The binder covered a largely helical face of an FeS cluster biogenesis domain-containing protein from Brevibacillus, where aromatic and methionine side chains lay beside the N-terminal tail. Structures and effects on binding were all computed, not measured, and may be mistaken.

Target sequence: MIVLSAAFQALYAIMKEMMHSACWKIMRRVASNMIVKVTKEAEERMASTDKPIRINGELVGGCGMNVEYTLWWDSQGPEDEVYQVDSLTFLIDRETIAYIGSDLLTIDYRAQQGFRMVTPQQILAYGLQLKERWS

Starting 69-residue minibinder: QSEADREFNQKAVARLIEKMGEEGLARYIAENGPYAALYEILREYTDDEEEIRYRIRDIFEMLEEYEAQ

A model of the two together, with the target as the first chain:
Amino acid sequence: MIVLSAAFQALYAIMKEMMHSACWKIMRRVASNMIVKVTKEAEERMASTDKPIRINGELVGGCGMNVEYTLWWDSQGPEDEVYQVDSLTFLIDRETIAYIGSDLLTIDYRAQQGFRMVTPQQILAYGLQLKERWS
Amino acid sequence: QSEADREFNQKAVARLIEKMGEEGLARYIAENGPYAALYEILREYTDDEEEIRYRIRDIFEMLEEYEAQ
Repeated sequence: MIVLSAAFQALYAIMKEMMHSACWKIMRRVASNMIVKVTKEAEERMASTDKPIRINGELVGGCGMNVEYTLWWDSQGPEDEVYQVDSLTFLIDRETIAYIGSDLLTIDYRAQQGFRMVTPQQILAYGLQLKERWS
Repeated sequence: QSEADREFNQKAVARLIEKMGEEGLARYIAENGPYAALYEILREYTDDEEEIRYRIRDIFEMLEEYEAQ
């Protein structure tokens, strides 16, 4: 039996309906140290420049099942975790890491799907193109 | 999860409620999610992102454990 402080019980009261929602598993996710991998096919198509590559997630539509991911060349910001993978440098901010919610993220490439973001649990995004920021 | 970890987590949540108030926290969670709210208070205690993520998981587990009893 767990005994919680009044403050913790207040937090529970705020969150209890959300804890029963279909999106709770997504919101509950806690990213451990995430490992980023890139397949050879993806690396070959990304290695045209030495610029870091940002993996950006934006929450769209409600409780987080709708995360829009984009890839673009960028410079490191203060919120970024930096992943050096083979010849590539990835930038992923804390918010996007939380949206991914997996211990492992693989970036691959398929000829008819473009870049994909894949975890052991699911494909997070496909059809991605590597873009210039603000281009 | 040690007794010290549970005490830390409860103090962090108390600090969060003190800082935002219950209605302010409810609004923040509705707009940004509970993960973001806990992240904001926990980064006052540490810059270690792995530690922050692990403690958020612990806090969510404590809530689920409380609900289940």

The binder met this face mainly through its first and fourth helices. A script introduced mutations into the best binder so far, called the template, and each variant was compared with that template. Mutated residues always belong to the binder, and the partners they contact belong to the target.

Changing arginine 6 to tyrosine and arginine 57 to serine gave a poorer predicted binder. Arg6, in the first helix, had rested on target Ile2, and Arg57, in the fourth, on Val30. Serine may have been too short to replace that packing, but the variant could not be placed reliably.

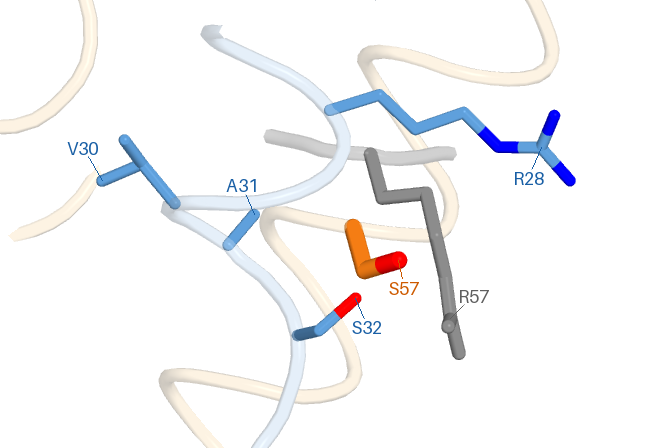
Arginine 57 to serine near target Val30 and Ala31, with the old side chain gray, the new one orange and target residues blue. The close-ups each come from a single predicted structure, whose polar contacts are dashed; a bond that most other predictions lack is treated as absent in the text.

With methionine 62 to alanine and glutamate 67 to valine, predicted affinity fell. In the fourth helix, Met62 had covered target Ile2 and Phe8, while Glu67 had hydrogen-bonded to Tyr12 and His20. The binding mode became uncertain, possibly because alanine offered less nonpolar surface.

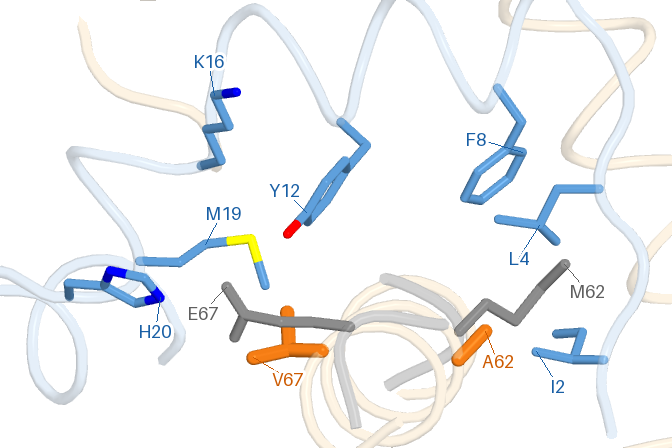
Methionine 62 to alanine and glutamate 67 to valine, overlaid near target Ile2, Phe8, Tyr12 and His20.

The pairing of glutamate 64 to alanine with glutamate 67 to glutamine was inferior by the score. Glu64 had formed a hydrogen bond with target Trp24 and a salt bridge with Arg28, and alanine could make neither. No dependable complex emerged to show what glutamine did.

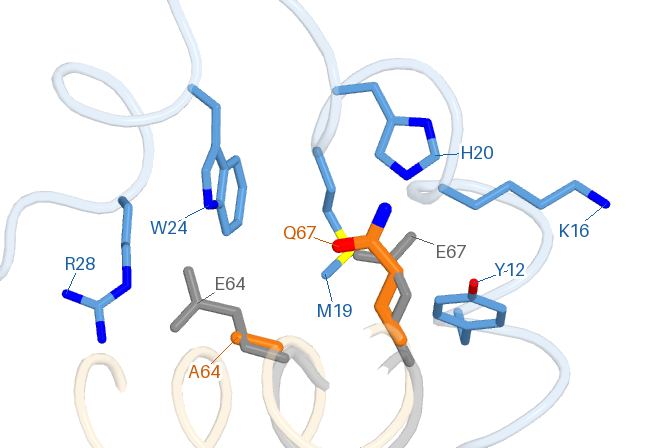
Glutamate 64 to alanine and glutamate 67 to glutamine, overlaid near target Tyr12, His20, Trp24 and Arg28.

Mutating glutamate 61 to aspartate and glutamate 67 to alanine produced a better predicted binder, which became the template. Asp61 kept the salt bridge to target Arg28. Ala67 gave up the hydrogen bonds to Tyr12 and His20 but still lay against Tyr12. Those bonds thus appeared dispensable, although the contacts did not explain the gain.

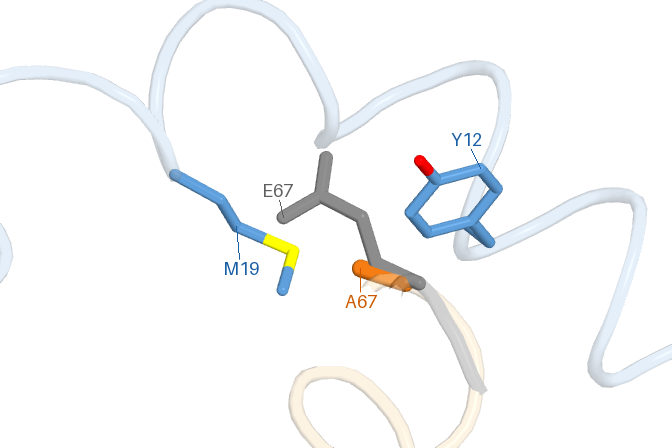
Glutamate 67 to alanine, overlaid beside target Tyr12 and Met19.

A variant carrying arginine 43 to proline, isoleucine 59 to arginine and alanine 67 to glycine was far less likely to bind, by the model. Arg43, in the third helix, had no lasting partner, whereas Ile59 had touched target Phe8 and Ala67 had touched Tyr12. The complex was poorly defined. Proline and glycine may have destabilized their helices, and arginine brought charge to a nonpolar contact.

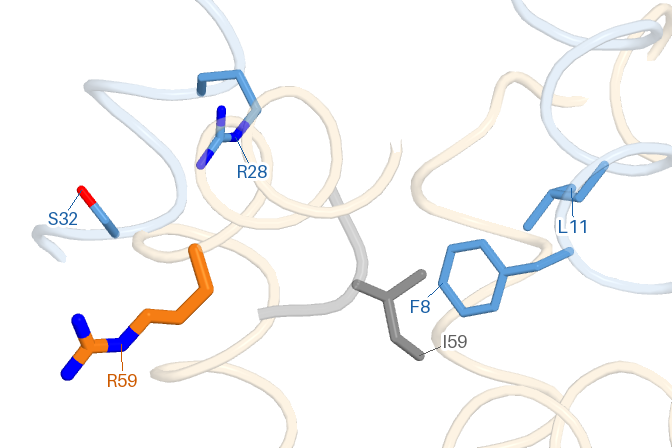
Isoleucine 59 to arginine, overlaid near target Phe8 and Leu11.

After glutamate 64 to serine and glutamate 65 to aspartate, predicted affinity fell sharply and no clear binding mode remained. Serine lacked the charge and length with which Glu64 had engaged target Trp24 and Arg28, and aspartate shortened a side chain that had leaned on Ile2.

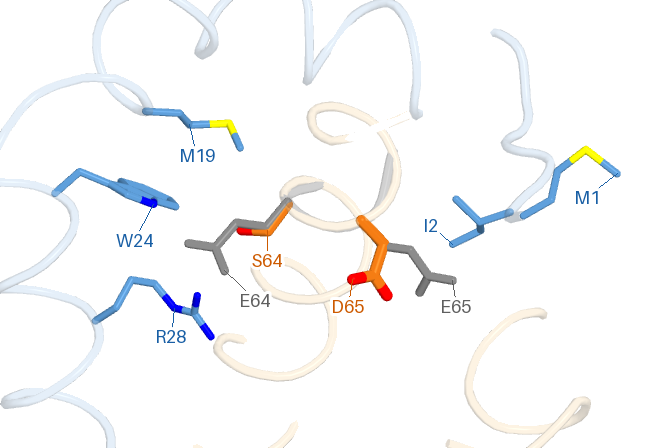
Glutamate 64 to serine and glutamate 65 to aspartate, overlaid near target Ile2, Trp24 and Arg28.

Combining isoleucine 17 to leucine, glutamate 49 to tyrosine and leucine 63 to glutamate yielded a much poorer predicted binder. Ile17 had met target Ala7, and Glu49 had only grazed Gln84. Leu63 had sat among Phe8, Leu11, Tyr12, Met15 and Met19, where burying a carboxylate would probably be costly, though the modelled structure was too uncertain to confirm this.

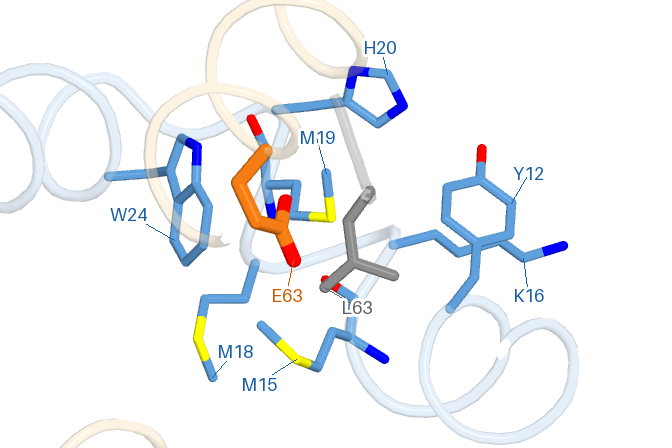
Leucine 63 to glutamate, overlaid near target Tyr12, Met15 and Met19.

Glutamine 10 to asparagine, arginine 57 to serine and alanine 67 to glutamate together were far inferior by the score. In the template, Gln10 had hydrogen-bonded to target Ser5, Arg57 had rested on Ser32 and Ala67 on Tyr12. Serine 57 had now appeared in both this unplaceable variant and the first, but never alone.

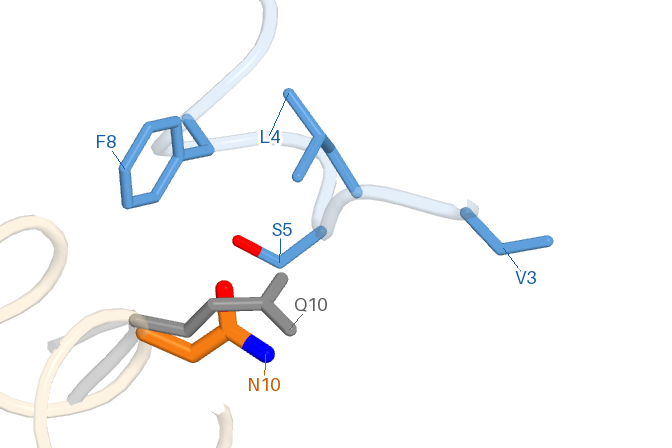
Glutamine 10 to asparagine, overlaid near target Leu4, Ser5 and Phe8.

Introducing leucine 63 to proline and alanine 67 to phenylalanine made the binder much less likely to bind, by the model, and left its position unresolved. Proline probably distorted the fourth helix where it met the hydrophobic patch around target Leu11, and phenylalanine may have crowded Tyr12.

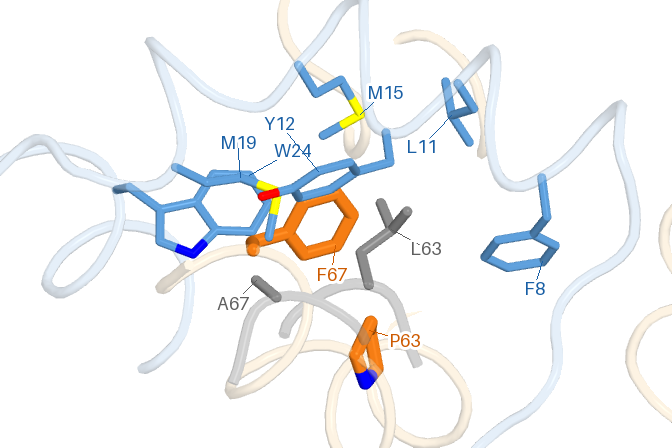
Leucine 63 to proline and alanine 67 to phenylalanine, overlaid near target Phe8, Leu11, Tyr12 and Met19.

For glutamate 64 to aspartate, tyrosine 66 to asparagine and glutamine 69 to lysine, predicted affinity fell steeply. Tyr66 had spanned target Ile2, Leu4, Gln9 and Tyr12, and the terminal Gln69 had hydrogen-bonded to the Ile2 backbone. With no trustworthy complex, the lost ring and a shorter reach from position 64 toward Trp24 and Arg28 were both plausible causes.

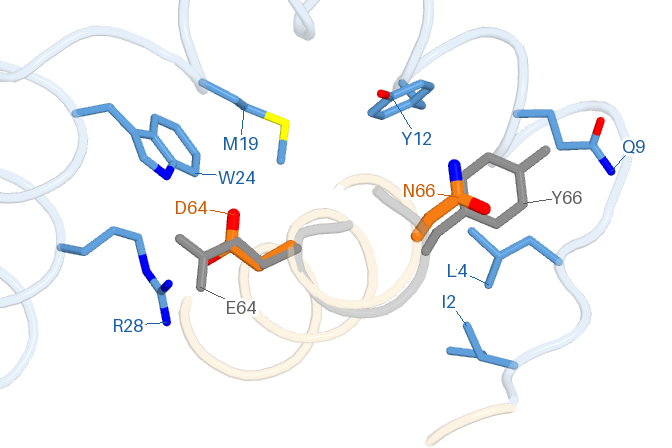
Tyrosine 66 to asparagine and glutamate 64 to aspartate, overlaid near target Ile2, Tyr12, Trp24 and Arg28.

The mutations isoleucine 29 to valine and leucine 63 to isoleucine resulted in a poorer predicted binder. Ile63 kept the partners of leucine. In the second helix, Val29 settled on target Ile14, which isoleucine had only brushed, and binder Phe60 gained Met27. These contacts did not account for the decline; branching close to the backbone may have suited position 63 less well.

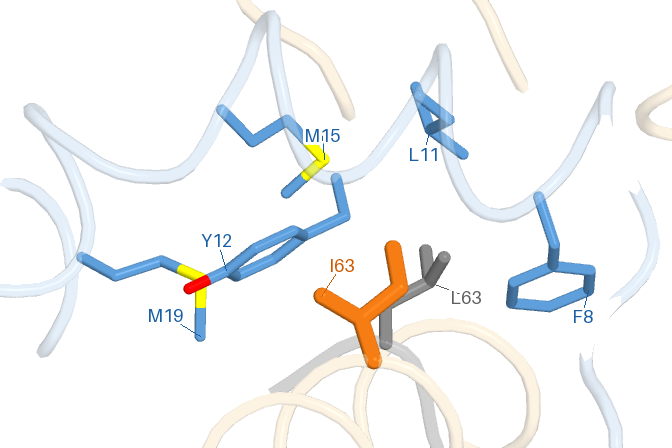
Leucine 63 to isoleucine among target Phe8, Leu11, Tyr12, Met15 and Met19.

Taken together, isoleucine 29 to leucine, arginine 43 to lysine and arginine 53 to aspartate were markedly inferior by the score. Positions 29 and 43 had contributed little direct contact, but Arg53 had hydrogen-bonded to the backbone of target Ala31 and lain against Tyr83. Aspartate could not donate that bond, which may explain why no convincing complex formed.

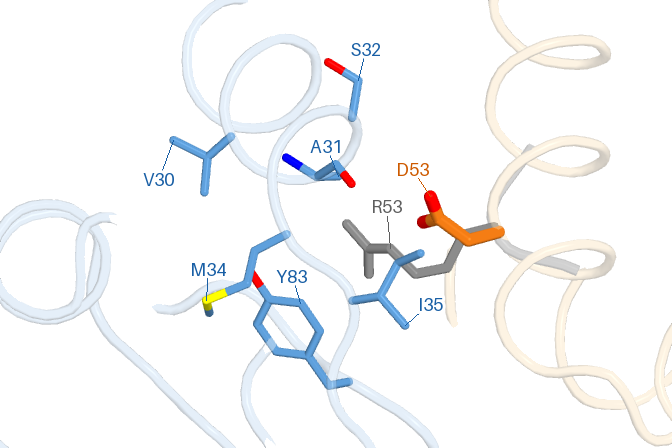
Arginine 53 to aspartate, overlaid near target Ala31 and Tyr83.

With tyrosine 35 to alanine and phenylalanine 60 to methionine, the design was far less likely to bind, by the model. Tyr35, in the third helix, had only skimmed target Ala31, while Phe60 had packed against Met15, Trp24 and Arg28. The variant could not be positioned with confidence, and either mutation could have been responsible.

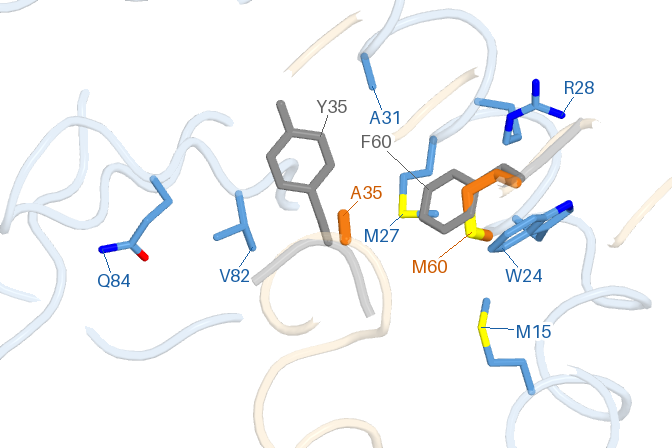
Phenylalanine 60 to methionine and tyrosine 35 to alanine, overlaid near target Met15, Trp24, Arg28 and Ala31.

When tyrosine 39 to arginine accompanied phenylalanine 60 to isoleucine, predicted affinity rose greatly, and this variant became the template. Ile60 kept target Trp24 and Arg28 and exchanged Met15 for Met27. Binder Ile29 now reached Met15 and Met18, and Pro34 reached Cys23, while Leu63 left Met15 and Met19. The smaller side chain may have let the helices reseat. Tyr39 had lacked a steady partner, and Arg39 lay near the like-charged Arg94, so its contribution was unclear.

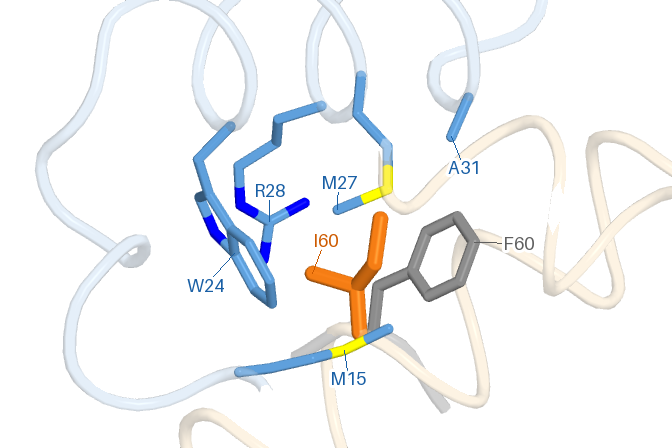
Phenylalanine 60 to isoleucine beside target Met15, Trp24, Met27 and Arg28.

Asparagine 9 to tyrosine with glutamate 65 to alanine gave a far poorer predicted binder, with no well-defined placement. Asn9, in the first helix, had lightly touched target Phe8, and Glu65 had rested on Ile2. A bulky ring may not have fitted beside Phe8, or alanine may have been too short for Ile2.

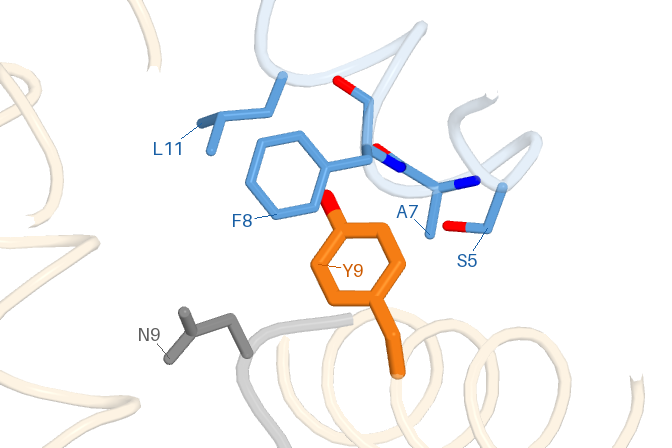
Asparagine 9 to tyrosine, overlaid near target Ser5, Phe8 and Leu11.

The set of glutamine 10 to asparagine, tyrosine 28 to phenylalanine and alanine 36 to valine proved superior by the score and was adopted as the template. Asn10 lost the hydrogen bonds to target Ser5 but stayed on Phe8, which binder Asn9 now also packed against. Position 28 remained without a stable partner, and Val36 just grazed Arg94. Binder Arg39 acquired a salt bridge to Glu81 and a hydrogen bond to the Pro78 backbone, so the benefit may have been indirect. Asparagine 10, also present in an earlier rejected variant, was evidently tolerable here.

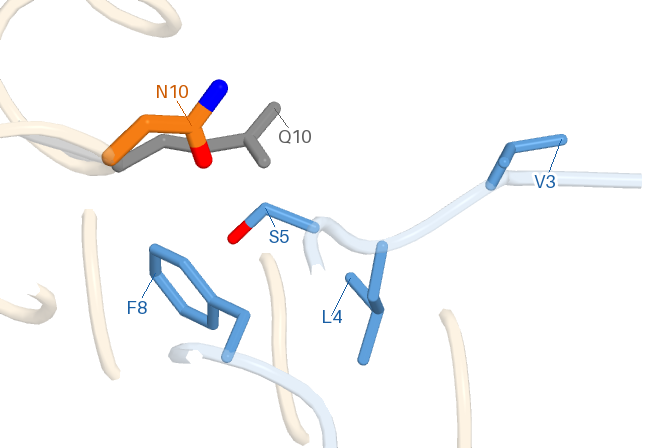
Glutamine 10 to asparagine beside target Leu4, Ser5 and Phe8.

Following glutamate 50 to arginine and tyrosine 54 to arginine, predicted affinity fell substantially. Early in the fourth helix, Arg50 traded a backbone hydrogen bond with target Asn33 for packing on Tyr83, while Arg54 made a backbone hydrogen bond where tyrosine had packed on Asn33. Binder Tyr35 lost its hold on Glu81 and Arg94. Added positive charge near binder Arg53 and Arg57 may have disturbed this edge of the interface.

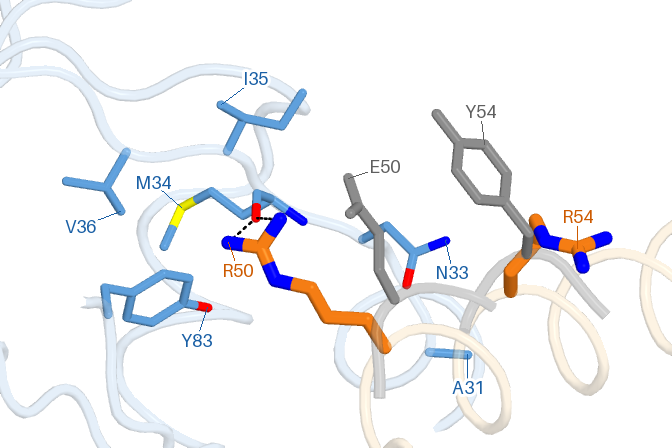
Glutamate 50 to arginine and tyrosine 54 to arginine near target Asn33 and Tyr83.

The best design overall carried Asn10, Phe28, Val36, Arg39, Ile60, Asp61 and Ala67. It was a far better predicted binder than the starting design, with a confidently modelled interface.

Final sequence: QSEADREFNNKAVARLIEKMGEEGLARFIAENGPYVALREILREYTDDEEEIRYRIRDIIDMLEEYAAQ

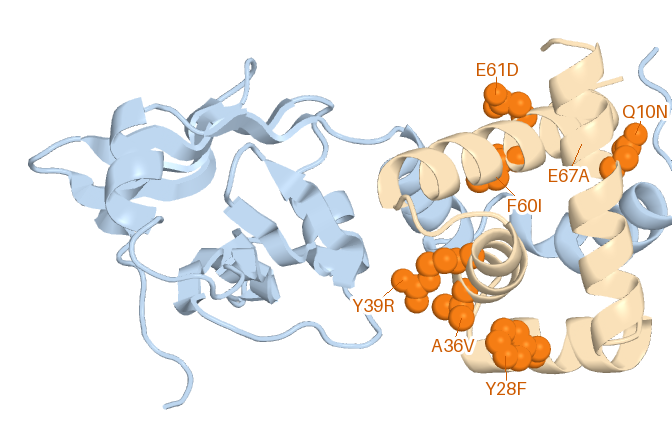
The whole final complex, with the target pale blue, the binder pale orange and side chains that differ from the start as orange spheres.

Although no mutation was tested alone, the predictions favored a nonpolar core centred on the binder's fourth helix: leucine at 63 against target Phe8, Leu11 and Tyr12, isoleucine at 60 against Trp24 and Met27, and Ile59 and Met62 on Phe8. Binder Ile29 and Pro34 covered Met15 and Met18, while Tyr66 and a small residue at 67 flanked Tyr12. Around this core, the predictions favored complementary polar groups, with full-length Glu64 and an acid at 61 facing target Arg28, and Tyr35, Arg39 and Arg53 converging on Glu81. They disfavored variants that put charge into the hydrophobic patch, placed proline or glycine in the helices, shortened side chains at 53, 57 or 64 to 66, or added arginines at 50 and 54.